# Fitting a Minibinder to a Bacterial Zinc-Ribbon Protein

The surface this binder covers is a set of strands, bordered by loops and with a helix at one edge. The strands offer hydrophobic side chains and hydrogen-bonding partners, while the rim is rich in charge. It belongs to a bacterial zinc-ribbon domain-containing protein, and the binder is a helical minibinder of 94 residues.

Target sequence: MEITETRITLMEKANSRLRAYTSVTFDNSFVVKDLRVIEGRNGLFVAMPSRKVEKPCPKCRAKNSLRAKFCNQCGQQLEPVVPSGEGTNSGDEHRDLAHPITTEFRNYLQKMILEAYEKEKANPTPRVKPSEK

Starting binder: GKMRILRLLDRIVRLAERAVEDNGYISLYNMDEALWNLDDAAKAIGDKEYMELAEKLYMLYLSYDKKKEQNKKTAEKFLKEVRKVVAEFRKALQ

Computed backbone of the complex, before any changes:
């Protein structure tokens, strides 16, 4: 399985560690969207597409954030799983929607995306094809 | 404060436990976010020991992230090492 196309959308926000959204096409046949290029302590890394974990209301079954004090649908008082008031980056749980299952493929995926990111930064073009060989 | 550190330590242990369950896979986003916030919380208190322990946890993670083999066995070793540093950190917080 190889990457046949990578698309990079550079992010302009100054206050964020998010550097880009990406999409990756495998074997000209399957696309994964919403991978992110993020600035970590030791350089850039690629985060998998994910969603925030939610919980159902015990009364009406509507899904609510883990921080919610009241159900968004029916108003039932909830016990927050994550303490409110700790800021936007404190403890929200995410679930990766897709990820590599081998270290070798994880490293390949990250290398290809980060190379495409650097090329897009240096010379903004519509598309980069990292795995044509 | 100290309670923020304690919650972040719990989260880091749970992420390492999940790596064992997931055959060595760690969500880079979740672990980076937890370690970034732990470093920030230690610096906000300004305690040298807390900052050194936060750095030690980060170095353990960095070492795991660079391993050639990330599987259940290497994750179990990583978890054991994480638990050791977290226990030291919790003692320092007392």
């Amino acid at each position: 399985m190889e990457i046949t196309e990578t698309r990079i959308t550079l992010m302009e926000k100054a206050n964020s560690r998010l550097r880009a959204y990406t999409s990756v096409t495998f074997d000209n046949s399957f696309v994964v969207k919403d991978l992110r290029v993020i600035e970590g302590r030791n350089g850039l890394f690629v985060a998998m597409p994910s969603r925030k974990v939610e919980k159902p209301c015990p009364k009406c079954r509507a899904k609510n954030s883990l921080r919610a004090k009241f159900c968004n649908q029916c108003g039932q008082q909830l016990e927050p799983v994550v303490p409110s008031g700790e800021g936007t980056n404190s403890g929200d749980e995410h679930r990766d929607l897709a990820h590599p299952i081998t270290t070798e493929f994880r490293n390949y995926l990250q290398k290809m995306i980060l190379e495409a990111y650097e090329k897009e930064k240096a010379n903004p073009t519509p598309r980069v094809k990292p795995s044509e060989k | 404060g100290k309670m923020r550190i304690l919650r972040l330590l719990d989260r880091i242990v749970r992420l390492a436990e999940r790596a064992v369950e997931d055959n060595g896979y760690i969500s880079l986003y979740n672990m980076d976010e937890a370690l970034w916030n732990l470093d920030d919380a230690a610096k906000a208190i300004g305690d040298k020991e807390y900052m050194e322990l936060a750095e030690k946890l980060y170095m353990l993670y960095l070492s795991y992230d660079k391993k050639k083999e990330q599987n259940k066995k290497t994750a179990e070793k990583f978890l054991k090492e994480v638990r050791k540093v977290v226990a030291e950190f919790r003692k320092a917080l007392q």

Every structure and effect described here is predicted, and none rests on a measurement. All mutations are in the binder, and each variant is compared with the baseline, the best design so far.

## 1. M3K

In what direction, if any, would M3K, in helix 1, move binding to the target?

Result: No direction; predicted binding stays put. Neither methionine nor lysine keeps up a contact with the target, so the added charge appears to have no partner. The starting design remains the baseline.

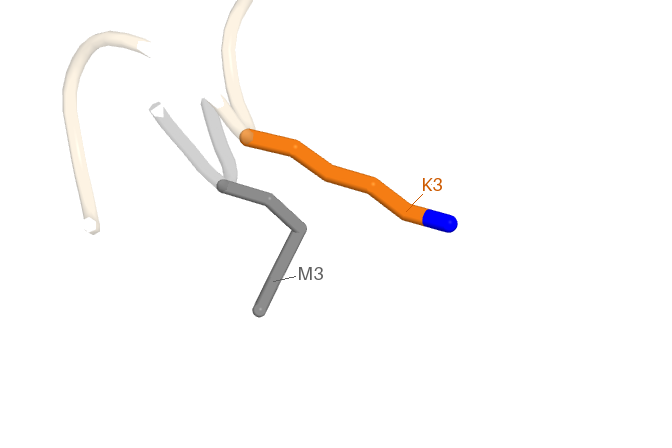
M3K, with the old side chain gray and the new one orange; target residues, blue in close-ups, are too distant to appear here. Here and below, any dashes link polar atoms that lie close in one sampled model; the text follows the consensus of the predictions, so the two can differ.

## 2. S27N/D32T

Is binding gained or reduced with S27N/D32T, which alters a loop and the adjoining helix 2?

Result: Greatly reduced, by prediction. In the baseline, S27 hydrogen-bonds to target D96, while D32 forms a salt bridge with target R17 and rests against target F45. The variant cannot be placed reliably on the target, so its contacts are unknown and neither mutation can be singled out. Both are dropped.

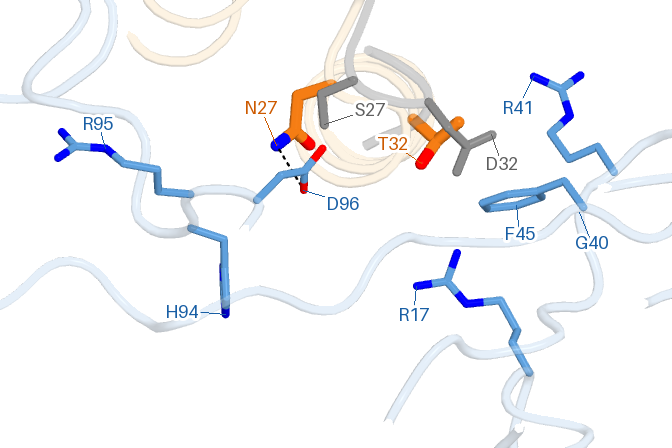
S27N/D32T, shown with target residues including R17, F45 and D96.

## 3. S27T/L62K

Would S27T in that loop, together with L62K in helix 3, tighten or loosen the grip?

Result: Neither, in the model. Threonine trades serine's hydrogen bond for packing against target H94 and D96. L62 only grazes target N42, and lysine finds no lasting partner. Elsewhere, binder Y58 and Q70 lose hydrogen bonds, while binder D39 gains a salt bridge to target R41. The exchanges may cancel, and the baseline stands.

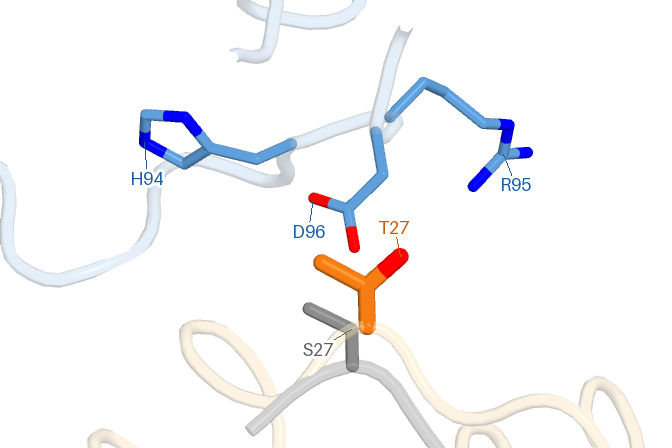
S27T beside target H94, R95 and D96.

## 4. K68R

What's the likely effect of K68R, in the loop after helix 3?

Result: No real change in predicted binding. Both side chains are positive, and both merely brush target T103. The swap is not kept.

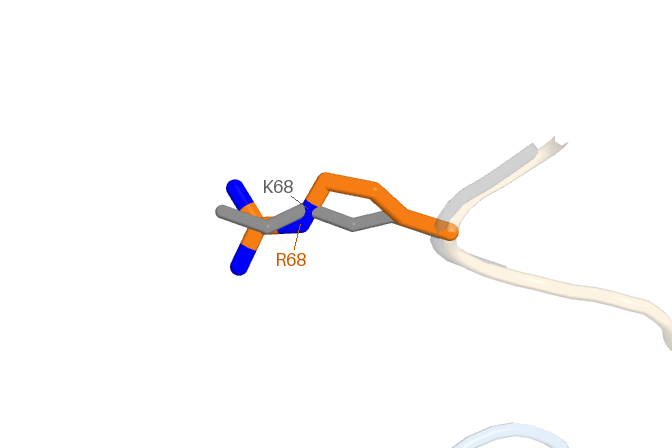
K68R, with no target residue near enough to draw.

## 5. E33H

Which way, if any, would E33H in helix 2 move binding?

Result: Computed binding stays about where it is. Glutamate and histidine each make only glancing contact with target R17 and N89, which may be why removing the charge matters little. E33 stays.

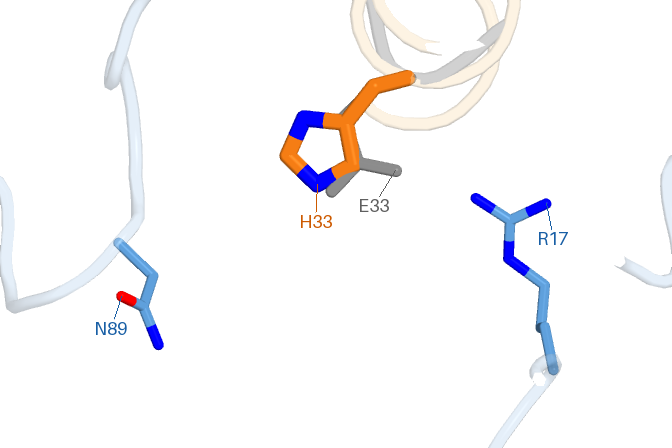
E33H near target R17 and N89.

## 6. S63K

Is binding gained or reduced with S63K, in helix 3?

Result: Neither; the prediction is essentially unchanged. Position 63 does not engage the target with either side chain. Binder R11 loses its hydrogen bond to the backbone of target D92, at no evident cost. The baseline holds.

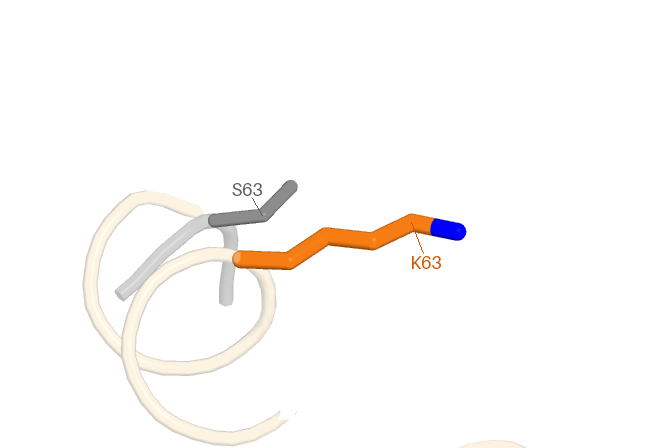
S63K, with no target residue within drawing range.

## 7. W36Q/Q70D

Would W36Q in helix 2, with Q70D in the loop after helix 3, tighten or loosen the grip?

Result: Loosen it, as modelled. The broad tryptophan ring lies against target R17, G40 and R41, whereas glutamine reaches only R41. Q70 hydrogen-bonds to target T103 and R106, but the shorter aspartate just skims T103. Binder S27 also loses its bond to target D96, and binder Y29 its packing on target I38. Either mutation could be responsible, and neither is kept.

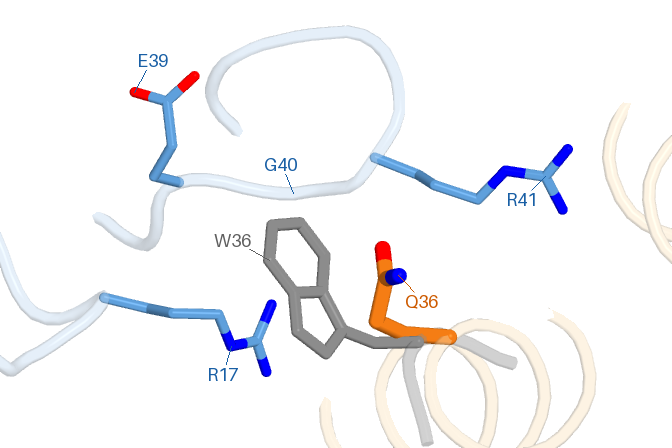
W36Q with target R17, E39, G40 and R41.

## 8. N37H/E55Y

What's the likely effect of N37H/E55Y, in helices 2 and 3?

Result: A predicted loss in binding. Histidine reaches target N89, which asparagine does not, but tyrosine gives up the salt bridge from E55 to target R41. Binder D39 picks up a bridge to that arginine. Less negative charge near R41 is one possible cause, though the paired mutations leave this open. The baseline is retained.

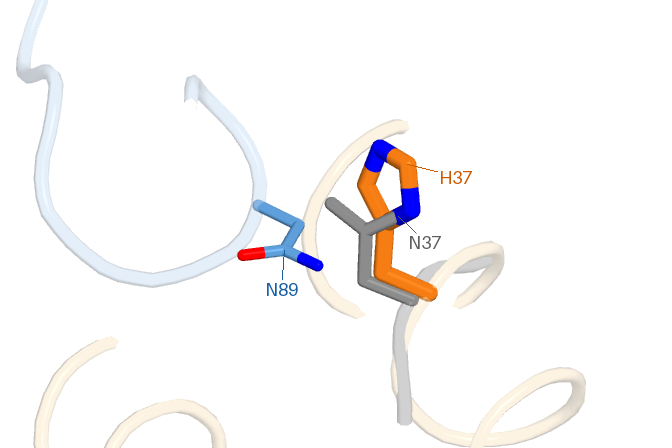
N37H next to target N89.

## 9. R11T/Y58E

In what direction, if any, would R11T/Y58E, in helices 1 and 3, move binding?

Result: No direction; modelled binding holds level. Threonine replaces arginine's hydrogen bond to the target D92 backbone with packing on G91 and D92. E58, like the tyrosine, lies against target R41 and hydrogen-bonds to N42, and it also forms a salt bridge to R41 as binder E55 loses its own. One acid seems to stand in for another. The pair is not adopted.

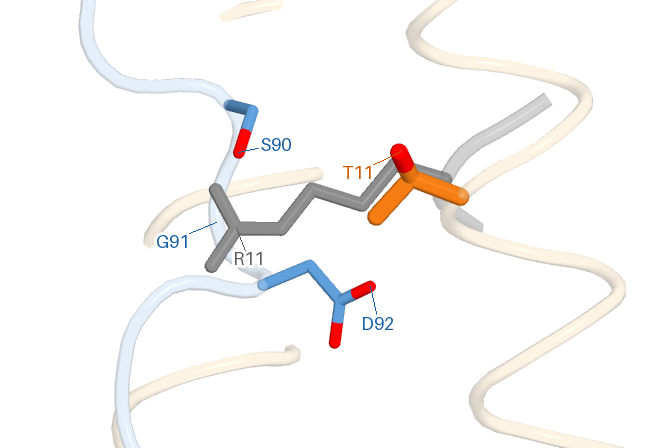
R11T alongside target S90, G91 and D92.

## 10. R7Y

Is binding gained or reduced with R7Y, in helix 1?

Result: Gained, by prediction. Arginine has no stable partner here, whereas tyrosine settles against target V82 and P83 and hydrogen-bonds to E93. An aromatic ring suits the nonpolar faces of valine and proline, which plausibly explains the gain. Binder R11 and N30 also add packing, on target E93 and H94 respectively. This variant becomes the baseline.

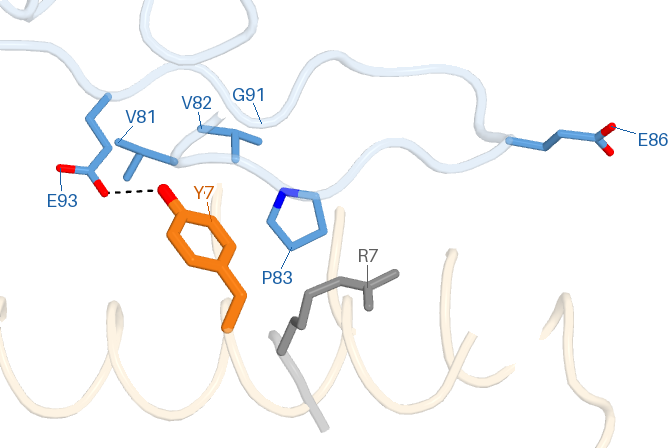
R7Y among target residues including V82, P83 and E93.

## 11. N30H

Would N30H, in helix 2, tighten or loosen the grip on the target?

Result: The computed grip loosens. Histidine still touches target H94 but lacks asparagine's hydrogen bond to its backbone. Binder Y7 loses contact with target P83 and its bond to E93, while binder R18 engages E93 instead. The bulkier ring may unsettle the fit of helix 1. N30 stays.

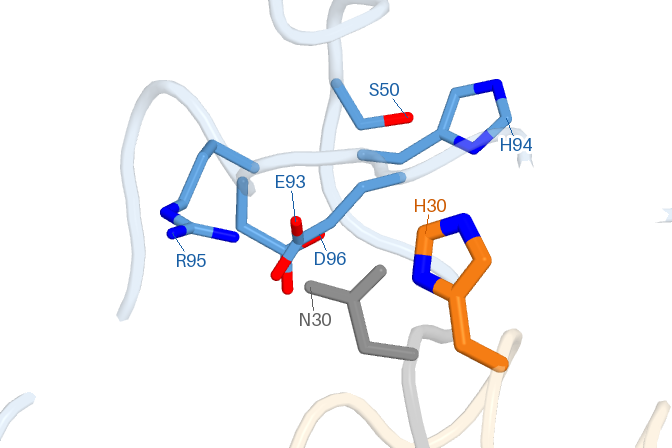
N30H with target S50 and E93 through D96.

## 12. D65N

What's the likely effect of D65N, in helix 3?

Result: No real change is expected. Aspartate holds target R106 through a salt bridge and a backbone hydrogen bond, while neutral asparagine hardly reaches it. Binder Y7 also loses its bond to target E93. The contacts do not explain why these losses cost so little. The baseline keeps D65.

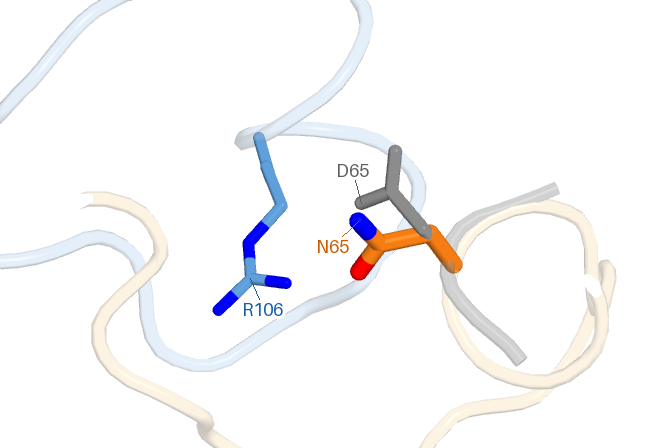
D65N beside target R106.

## 13. R4Y

Which way, if any, would R4Y, near the start of helix 1, move binding?

Result: Upward, in the prediction. Arginine only skirts target E86 and G87, but tyrosine lies against E86 and S90, and binder W36 regains contact with target G40. A flat ring seems to fit this loop better than a flexible positive chain, despite the nearby acid. R4Y joins R7Y in the baseline.

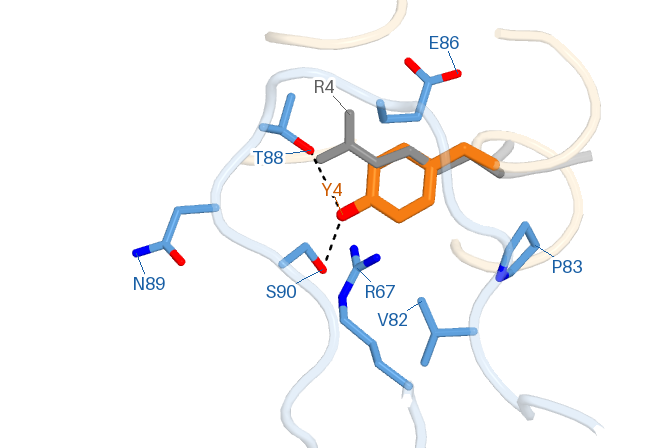
R4Y among target residues including E86, N89 and S90.

## 14. Y25I

Is binding gained or reduced with Y25I, in the loop before helix 2?

Result: Reduced, as computed. Tyrosine hydrogen-bonds to target D96 and leans on H99. Isoleucine, with neither hydroxyl nor ring, contacts target I101 and T102 instead, and binder W36 slips from target G40. Nonpolar packing alone appears a poor substitute here, so Y25 is retained.

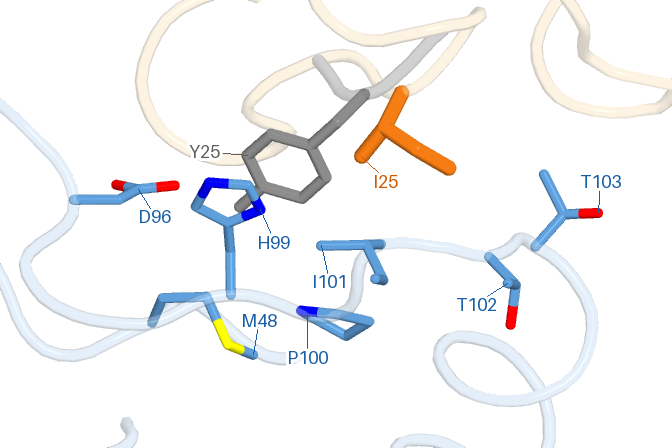
Y25I with target residues including D96, H99, I101 and T102.

## 15. R11A

Would R11A, in helix 1, tighten or loosen the grip?

Result: Loosen it, according to the model. Arginine bonds to the backbone of target D92 and lies along E93, and alanine does neither. Binder Y7 also loses its bond to E93. The threonine tolerated in variant 9 still touches this loop, suggesting that contact matters more than charge, although Y58E clouds that comparison. R11 stays.

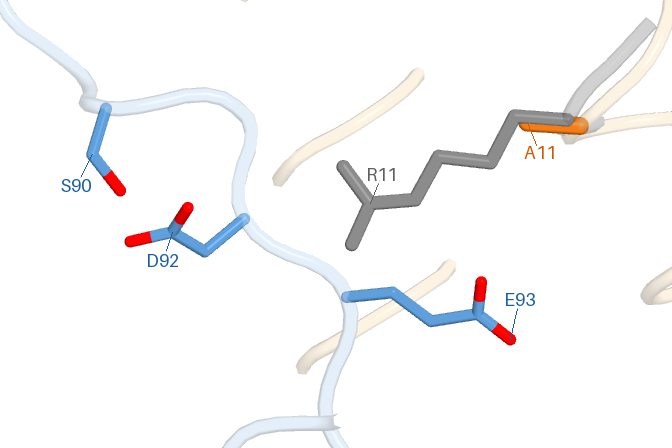
R11A near target S90, D92 and E93.

## 16. L28Q/D32E

What's the likely effect of L28Q/D32E, both in helix 2?

Result: A predicted gain in binding. Both positions press against target F45 before and after, the new side chains presumably through their methylene groups. Position 32 loses its salt bridge to target R17, while binder R11 adds a hydrogen bond to the backbone of target G91. These contacts do not clearly explain the gain, and neither mutation can be credited alone. Both enter the baseline.

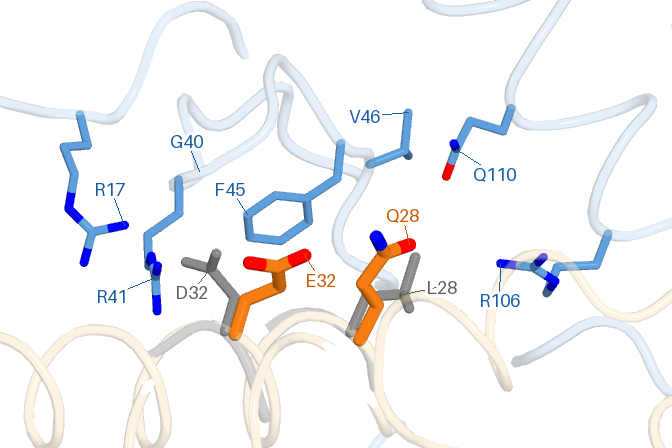
L28Q/D32E with target residues including R17, F45 and R106.

## 17. E33N

In what direction, if any, would E33N in helix 2 move binding?

Result: No direction; predicted binding is about the same. In this baseline, E33 forms a salt bridge with target R17. Asparagine instead hydrogen-bonds to R17 and the target S90 backbone and touches G91, while binder Y7 loses its bond to target E93. The trade looks even, and E33 is kept.

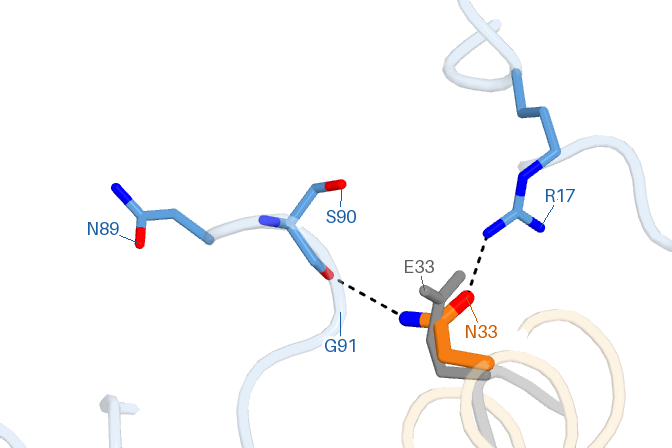
E33N with target R17, N89, S90 and G91.

## The final design

The best design carries R4Y/R7Y/L28Q/D32E. Its interface is modelled with confidence, and it is predicted to bind far better than the start.

Final binder: GKMYILYLLDRIVRLAERAVEDNGYISQYNMEEALWNLDDAAKAIGDKEYMELAEKLYMLYLSYDKKKEQNKKTAEKFLKEVRKVVAEFRKALQ

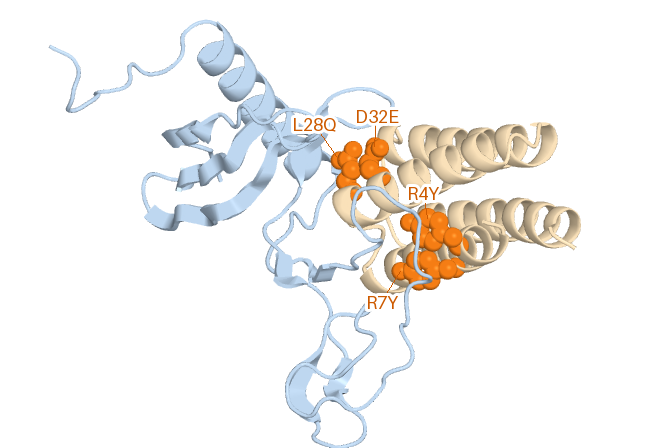
The final complex, with the target pale blue, the binder pale orange and side chains that differ from the start as orange spheres.

## What does this target want from a binder?

The predictions favor tyrosines at binder positions 4 and 7, facing the target's loop around V82 to S90. Each helps as a single mutation, although Y4's contacts do not persist in the final model. Y7's packing may matter more than its hydrogen bond, which disappears without penalty in variants 12 and 17.

Along target G91 to H99, they favor side chains that both pack and hydrogen-bond: binder R11, Y25 and N30. Alanine, isoleucine and histidine, respectively, are the replacements to avoid. Binder Y29 covers target I38, A47 and H94, but is never varied.

Over target F45, the predictions prefer binder Q28 and E32 as a pair. Around target R41, they lean toward a large ring at binder position 36 and an acid at 55 or 58, and near target T103, toward binder Q70. These preferences come from paired mutations and are less certain. The combinations to avoid are W36Q/Q70D, N37H/E55Y and especially S27N/D32T.

Finally, added positive charge away from the interface brings no predicted benefit, and some salt bridges appear dispensable. The predictions favor keeping the central contacts and extending aromatic packing onto the target's loops.